# Mutations in a nanobody against a bacterial ribbon-helix-helix protein

The target is a bacterial ribbon-helix-helix domain-containing protein, or possibly one domain of it: MTVERVQTGLRIEKRILKVLKAVAEYHDLSLGDLLEGIVLHAFEGKCAFGPQSLQRIQTLKRVYDLDLDATASHQLVEP

The starting binder is this nanobody, numbered sequentially along the chain: EVQLVESGGGLVQPGGSLRLSCAASGRTISDYDMGWFRQAPGQEREFVALILVKLGIIDYSDSAKGRFTISRDNAKNTVYLQMNSLKPEDTGVYFCAAADLDIPGDWYWGQGTQVTVSS

All structures and effects on binding are computed, not measured.

## Trial 1: D59L and A99P

Introducing D59L and A99P into the binder is predicted to weaken binding greatly. In the starting design, D59 in CDR2 hydrogen-bonds to target T59 and forms a salt bridge with target R62, while A99 in CDR3 rests against target Q52. Leucine can form neither bond, and proline constrains the backbone. The variant cannot be placed reliably on the target, and either change could be responsible.

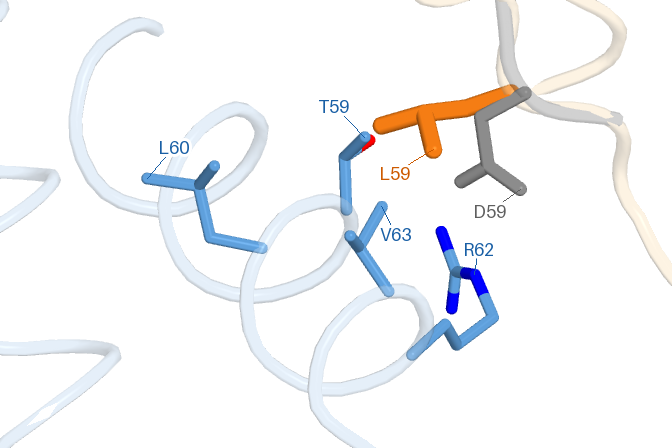
D59L near target T59, L60, R62 and V63, overlaid on the earlier design's pose, with the old side chain gray, the new one orange and target residues blue. The close-ups each come from a single predicted structure, whose polar contacts are dashed; the discussion ignores those that don't recur across predictions.

## Trial 2: L50Y

Computationally, the binder carrying L50Y binds less well than the current lead, which is still the starting design. Leucine and tyrosine at this CDR2 position both lie against target Q55. The larger ring finds no new partner, but the contacts do not otherwise explain the decline.

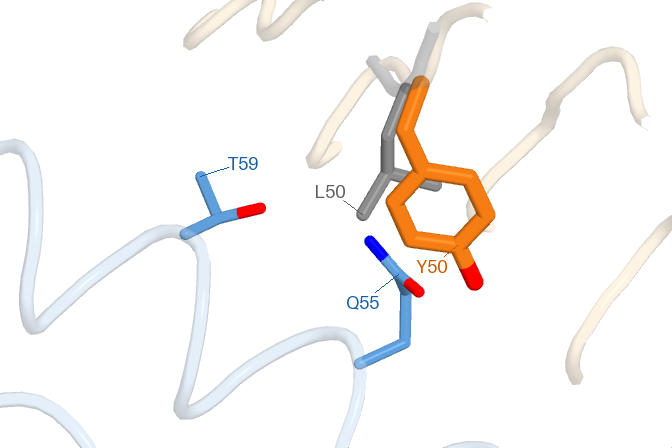
L50Y beside target Q55 and T59.

## Trial 3: L52F and G105T

The binder with L52F and G105T is predicted to fall far short of the current lead. Its original L52, in CDR2, sits among target Y26, R56, T59 and L60, while G105 in CDR3 grazes target G50, P51 and Q52. Both replacements add bulk, which may crowd the interface, although the variant's placement is too uncertain to tell.

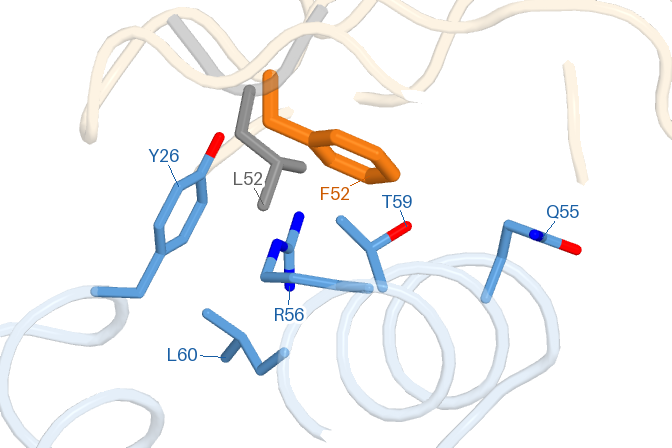
L52F among target Y26, Q55, R56, T59 and L60.

## Trial 4: L52F

With L52F alone, predicted recognition of the target is poorer, and the binding geometry again remains unresolved. The space beside target Y26 and L60 probably suits a branched leucine better than a rigid ring. The loss is smaller than in trial 3, suggesting that G105T added a cost there.

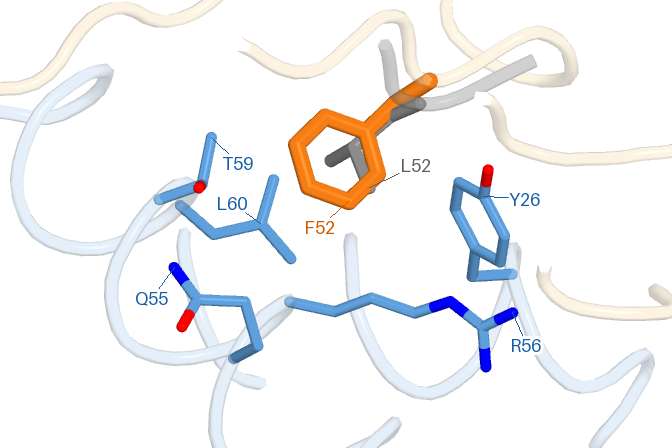
The single mutation L52F, with target Y26, Q55, R56, T59 and L60.

## Trial 5: L50N and L101N

L50N and L101N are expected to make the binder less potent than the current lead. Binder position 50 trades its contact with target Q55 for a hydrogen bond to target T59. In CDR3, N101 keeps the leucine's contact with target Y26 and its backbone hydrogen bond to target H27. Lost hydrophobic surface at either position may outweigh the new bond.

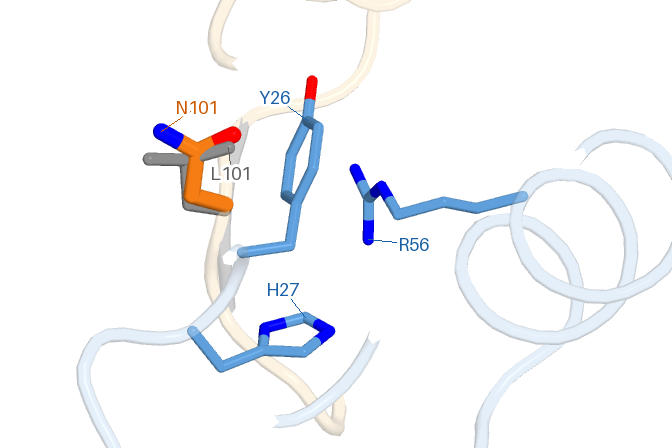
L101N near target Y26, H27 and R56.

## Trial 6: G105A and D106S

For predicted binding, G105A with D106S is highly detrimental. Both original CDR3 residues only skim target P51 and Q52, and the variant yields no dependable arrangement, so contacts explain little. Glycine may permit a loop shape that alanine disfavors, or the aspartate may help support the loop.

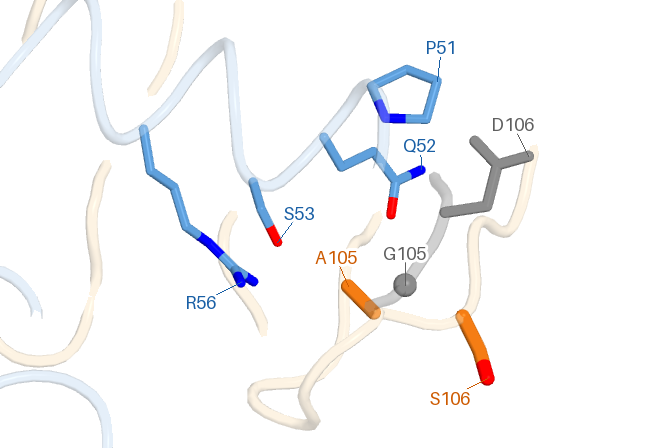
G105A and D106S near target P51, Q52, S53 and R56.

## Trial 7: D59E and D106H

Placing D59E and D106H in the binder sharply weakens modelled binding, with no trustworthy complex to inspect. Glutamate retains the charge that pairs with target R62, but its extra length may spoil the fit there and at target T59. Histidine meanwhile removes a negative charge from CDR3, so the cause is ambiguous.

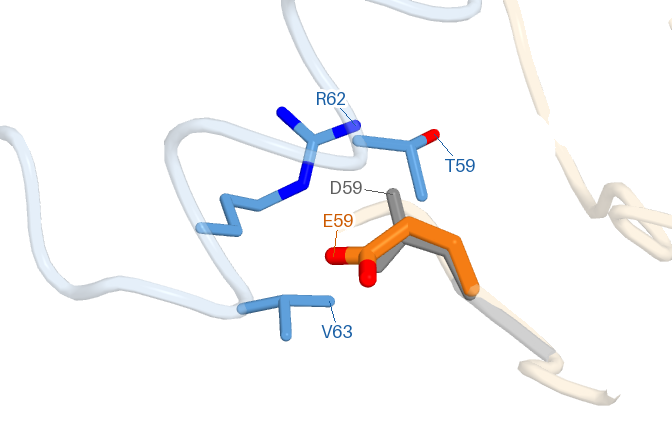
D59E near target T59, R62 and V63, overlaid on the earlier design's pose.

## Trial 8: G105R and D106K

In the calculations, the binder carrying G105R and D106K compares very unfavorably with the current lead. Long, positive side chains replace a glycine and an acid at the edge of the interface, near target P51 and Q52. Loop distortion or repulsion from target R56 is conceivable, but the variant's position is uncertain.

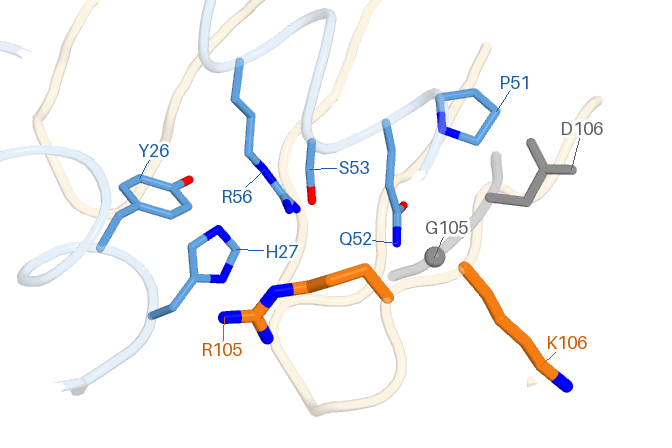
G105R and D106K overlaid on the earlier design's pose, with target Y26, H27, P51, Q52, S53 and R56.

## Trial 9: D102P and I103F

The binder with D102P and I103F is expected to underperform the current lead by a wide margin. In CDR3, D102 lightly brushes target H27, Q52, S53 and R56, and I103 lies against target H27 and F49. Proline removes a backbone hydrogen-bond donor and phenylalanine needs more room. Without a reliable structure, neither can be singled out.

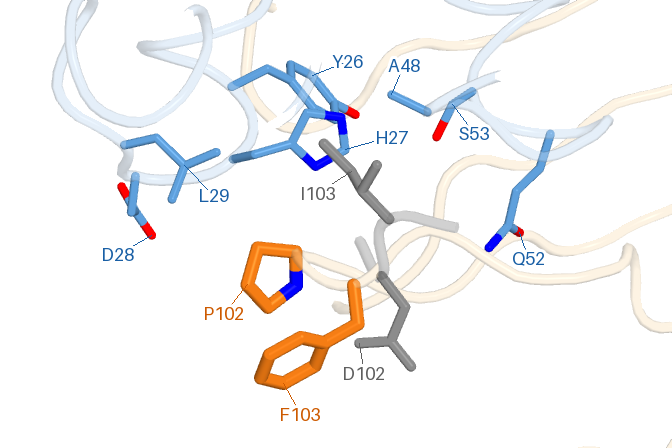
D102P and I103F overlaid on the earlier design's pose, near target H27, L29, A48, Q52 and S53.

## Trial 10: D33E and G105E

In the variant with D33E and G105E, computed recognition is much poorer and the docking is unresolved. Binder D33, in CDR1, rests against and hydrogen-bonds to target Y26 while forming a salt bridge with target R56. A longer acid may fit this arrangement badly, though replacing the binder's G105 could equally be the cause.

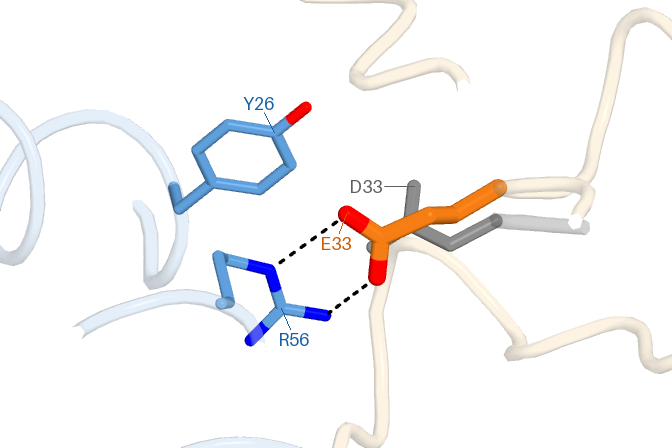
D33E beside target Y26 and R56.

## Trial 11: D59N and L101Q

D59N and L101Q are predicted to leave the binder far less potent. Asparagine keeps aspartate's shape but lacks the charge for a salt bridge with target R62. Glutamine puts a polar group where leucine met target Y26. Both are plausible costs, but no credible placement emerges to show what survives.

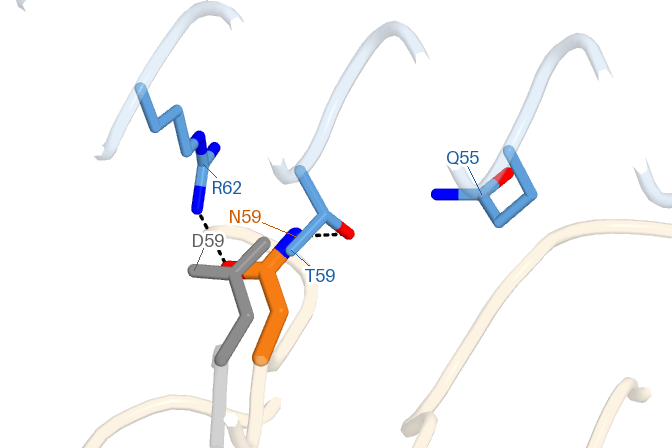
D59N near target Q55, T59 and R62.

## Trial 12: D33N and K54V

As far as modelled binding goes, D33N with K54V is very harmful. Binder K54, in CDR2, lies along target Y26, hydrogen-bonds to the backbone of target E25 and Y26, and forms a salt bridge with target D28. Valine lacks its reach and charge, while asparagine neutralizes the partner of target R56. The new contacts cannot be established.

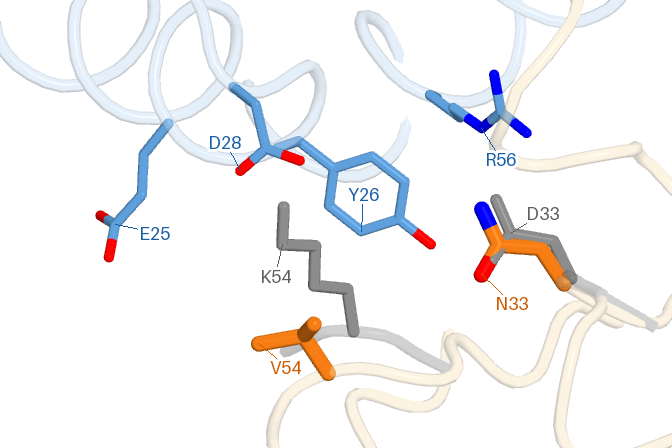
D33N and K54V overlaid on the earlier design's pose, with target E25, Y26, D28 and R56.

## Trial 13: K54S

K54S in the binder greatly weakens predicted binding and leaves its orientation uncertain. This single mutation isolates the lysine's importance. Serine is polar but short and uncharged, so the site probably needs a long, positive side chain that reaches both target D28 and the neighboring backbone.

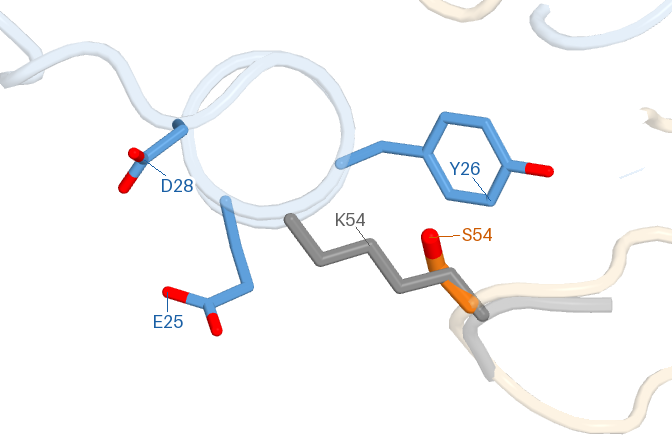
K54S near target E25, Y26 and D28.

## Trial 14: I103D and P104I

Computationally, the binder carrying I103D and P104I binds better than the current lead, and replaces it. D103 keeps the isoleucine's contact with target H27, loses that with target F49, and gains backbone hydrogen bonds to target G50 and S53. I104, like the proline, touches the target only lightly, around A48.

Binder D100 and D102 also gain backbone hydrogen bonds, to target Q52 and S53 respectively, while binder L101 loses its bond to target H27. This suggests that CDR3 settles differently, perhaps freed by the removal of proline, although neither mutation is tested alone.

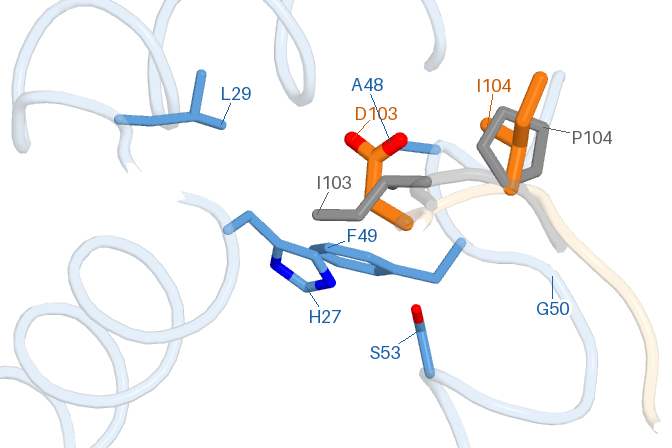
I103D and P104I with target H27, L29, A48, F49, G50 and S53.

## Trial 15: L55F and D100E

The binder with L55F and D100E is predicted to outbind the current lead, and both mutations are carried forward. In CDR2, L55 touched only target Y26, whereas F55 also covers target A22, E25 and L60, a helical surface that appears to suit a broad ring.

In CDR3, E100 keeps a backbone hydrogen bond to target R56 but loses the aspartate's bonds to target Q52. Binder D102 and G105 gain hydrogen bonds to that glutamine, and D102 adds a backbone bond to target H27. Either the wider packing or this rearrangement could supply the gain.

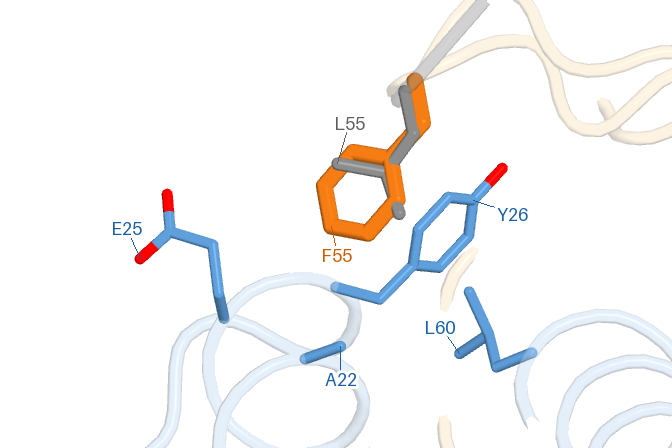
L55F beside target A22, E25, Y26 and L60.

## Trial 16: K54Y and F55I

In the variant with K54Y and F55I, predicted recognition is far poorer than in the current lead. Binder Y54 lies against target E25 and Y26 and keeps a backbone hydrogen bond to the latter, but lacks the lysine's side-chain hydrogen bonds and its salt bridge with target D28. Binder I55 reaches only target Y26, and binder D106 loses a backbone bond to target Q52. Both lost charge and reduced packing may contribute.

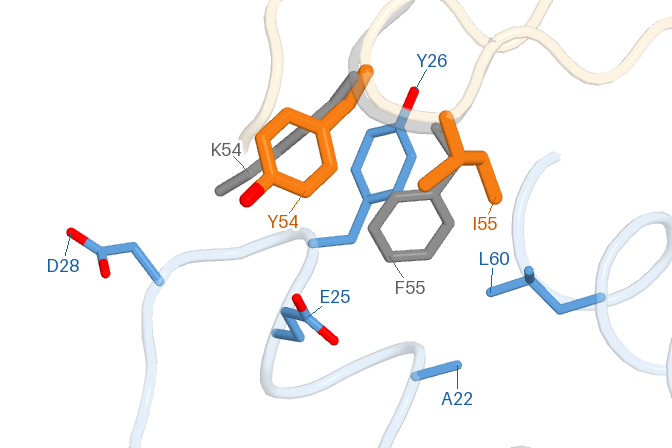
K54Y and F55I with target A22, E25, Y26, D28 and L60.

## Trial 17: D103L

D103L is expected to make the binder more potent, and this variant becomes the current lead. Leucine preserves the contacts with target H27 and F49 and the backbone hydrogen bonds to target G50 and S53, while also reaching target L29 and L34. Binder D102 loses its backbone bond to target H27. Since only one residue changes, the likely explanation is that this largely hydrophobic patch prefers leucine to an acid. The gain in trial 14 therefore need not reflect aspartate's charge.

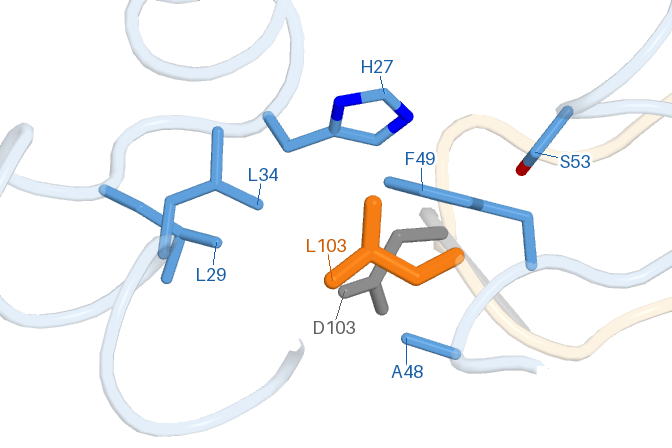
D103L among target H27, L29, L34, A48, F49 and S53.

## Trial 18: V53M and D59L

For computed binding, V53M with D59L is strongly detrimental. In CDR2, M53 keeps the valine's backbone hydrogen bond to target Y26. Binder L59 touches target T59 and R62 but forms neither the hydrogen bond nor the salt bridge. Binder D62 now pairs with target R62, apparently without compensating. Losing D59 is the more visible cost, though methionine may contribute.

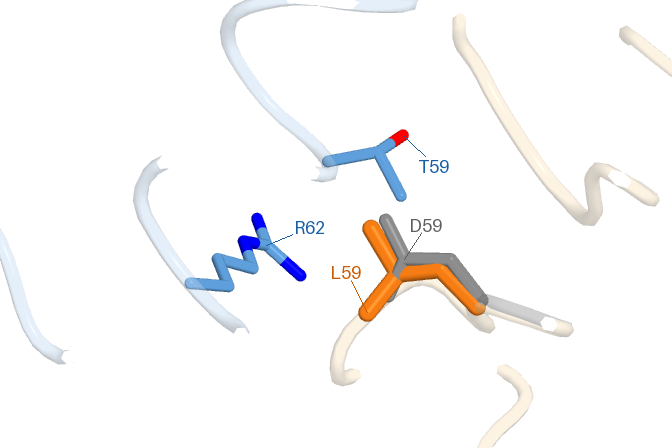
D59L beside target T59 and R62.

## Trial 19: D33K and K54I

Introducing D33K and K54I into the binder is predicted to weaken binding severely, and the complex cannot be modelled with confidence. Lysine puts a like charge where the aspartate paired with target R56, and isoleucine cannot pair with target D28. Disruption of either salt bridge could account for the loss.

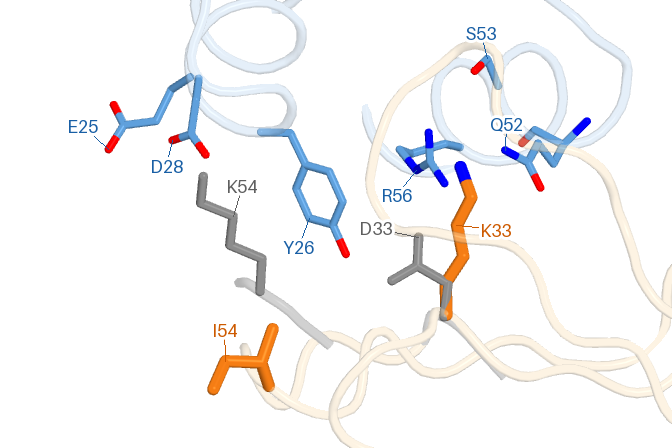
D33K and K54I overlaid on the earlier design's pose, near target E25, Y26, D28 and R56.

## The resulting design

The best design is that of trial 17, which differs from the start by L55F, D100E, I103L and P104I. It is predicted to bind far better than the starting nanobody, and its interface is modelled with confidence.

Its sequence is: EVQLVESGGGLVQPGGSLRLSCAASGRTISDYDMGWFRQAPGQEREFVALILVKFGIIDYSDSAKGRFTISRDNAKNTVYLQMNSLKPEDTGVYFCAAAELDLIGDWYWGQGTQVTVSS

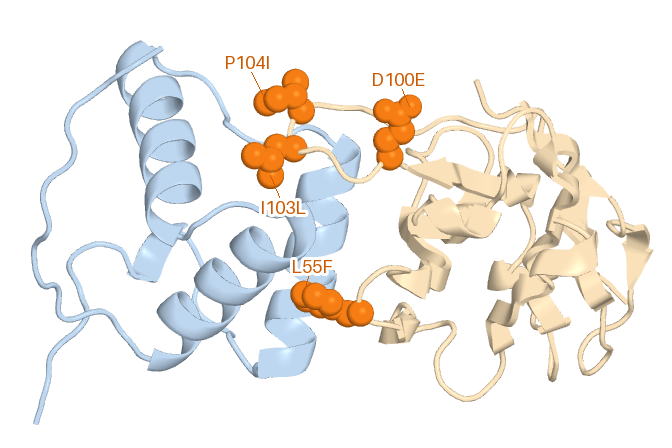
The whole final complex, with the target pale blue, the binder pale orange and the side chains that differ from the start as orange spheres.

## What the predictions favor

The predictions favor a binder that surrounds target Y26 and matches the nearby charges: binder D33 with target R56, binder K54 with target D28, and binder D59 with target R62. The evidence is clearest for the long, positive K54. Every variant altering D33 or D59 also fares much worse, even with glutamate, but each carries a second mutation.

Hydrophobic side chains need the appropriate shape. Leucine is preferred to phenylalanine at binder position 52, and to aspartate at 103, where it meets target H27, L29, L34 and F49. At binder position 55, a ring spanning target A22, E25, Y26 and L60 accompanies improvement. So do E100 and I104, in a CDR3 that forms backbone hydrogen bonds along target G50, Q52, S53 and R56, though none of these mutations is isolated.

The predictions argue against removing or reversing the paired charges and against tyrosine at binder position 50 or phenylalanine at 52. More tentatively, because the evidence comes from paired mutations, they disfavor proline at binder positions 99 and 102, polar residues at 101, and replacing G105 or D106, however slight their starting contacts appear.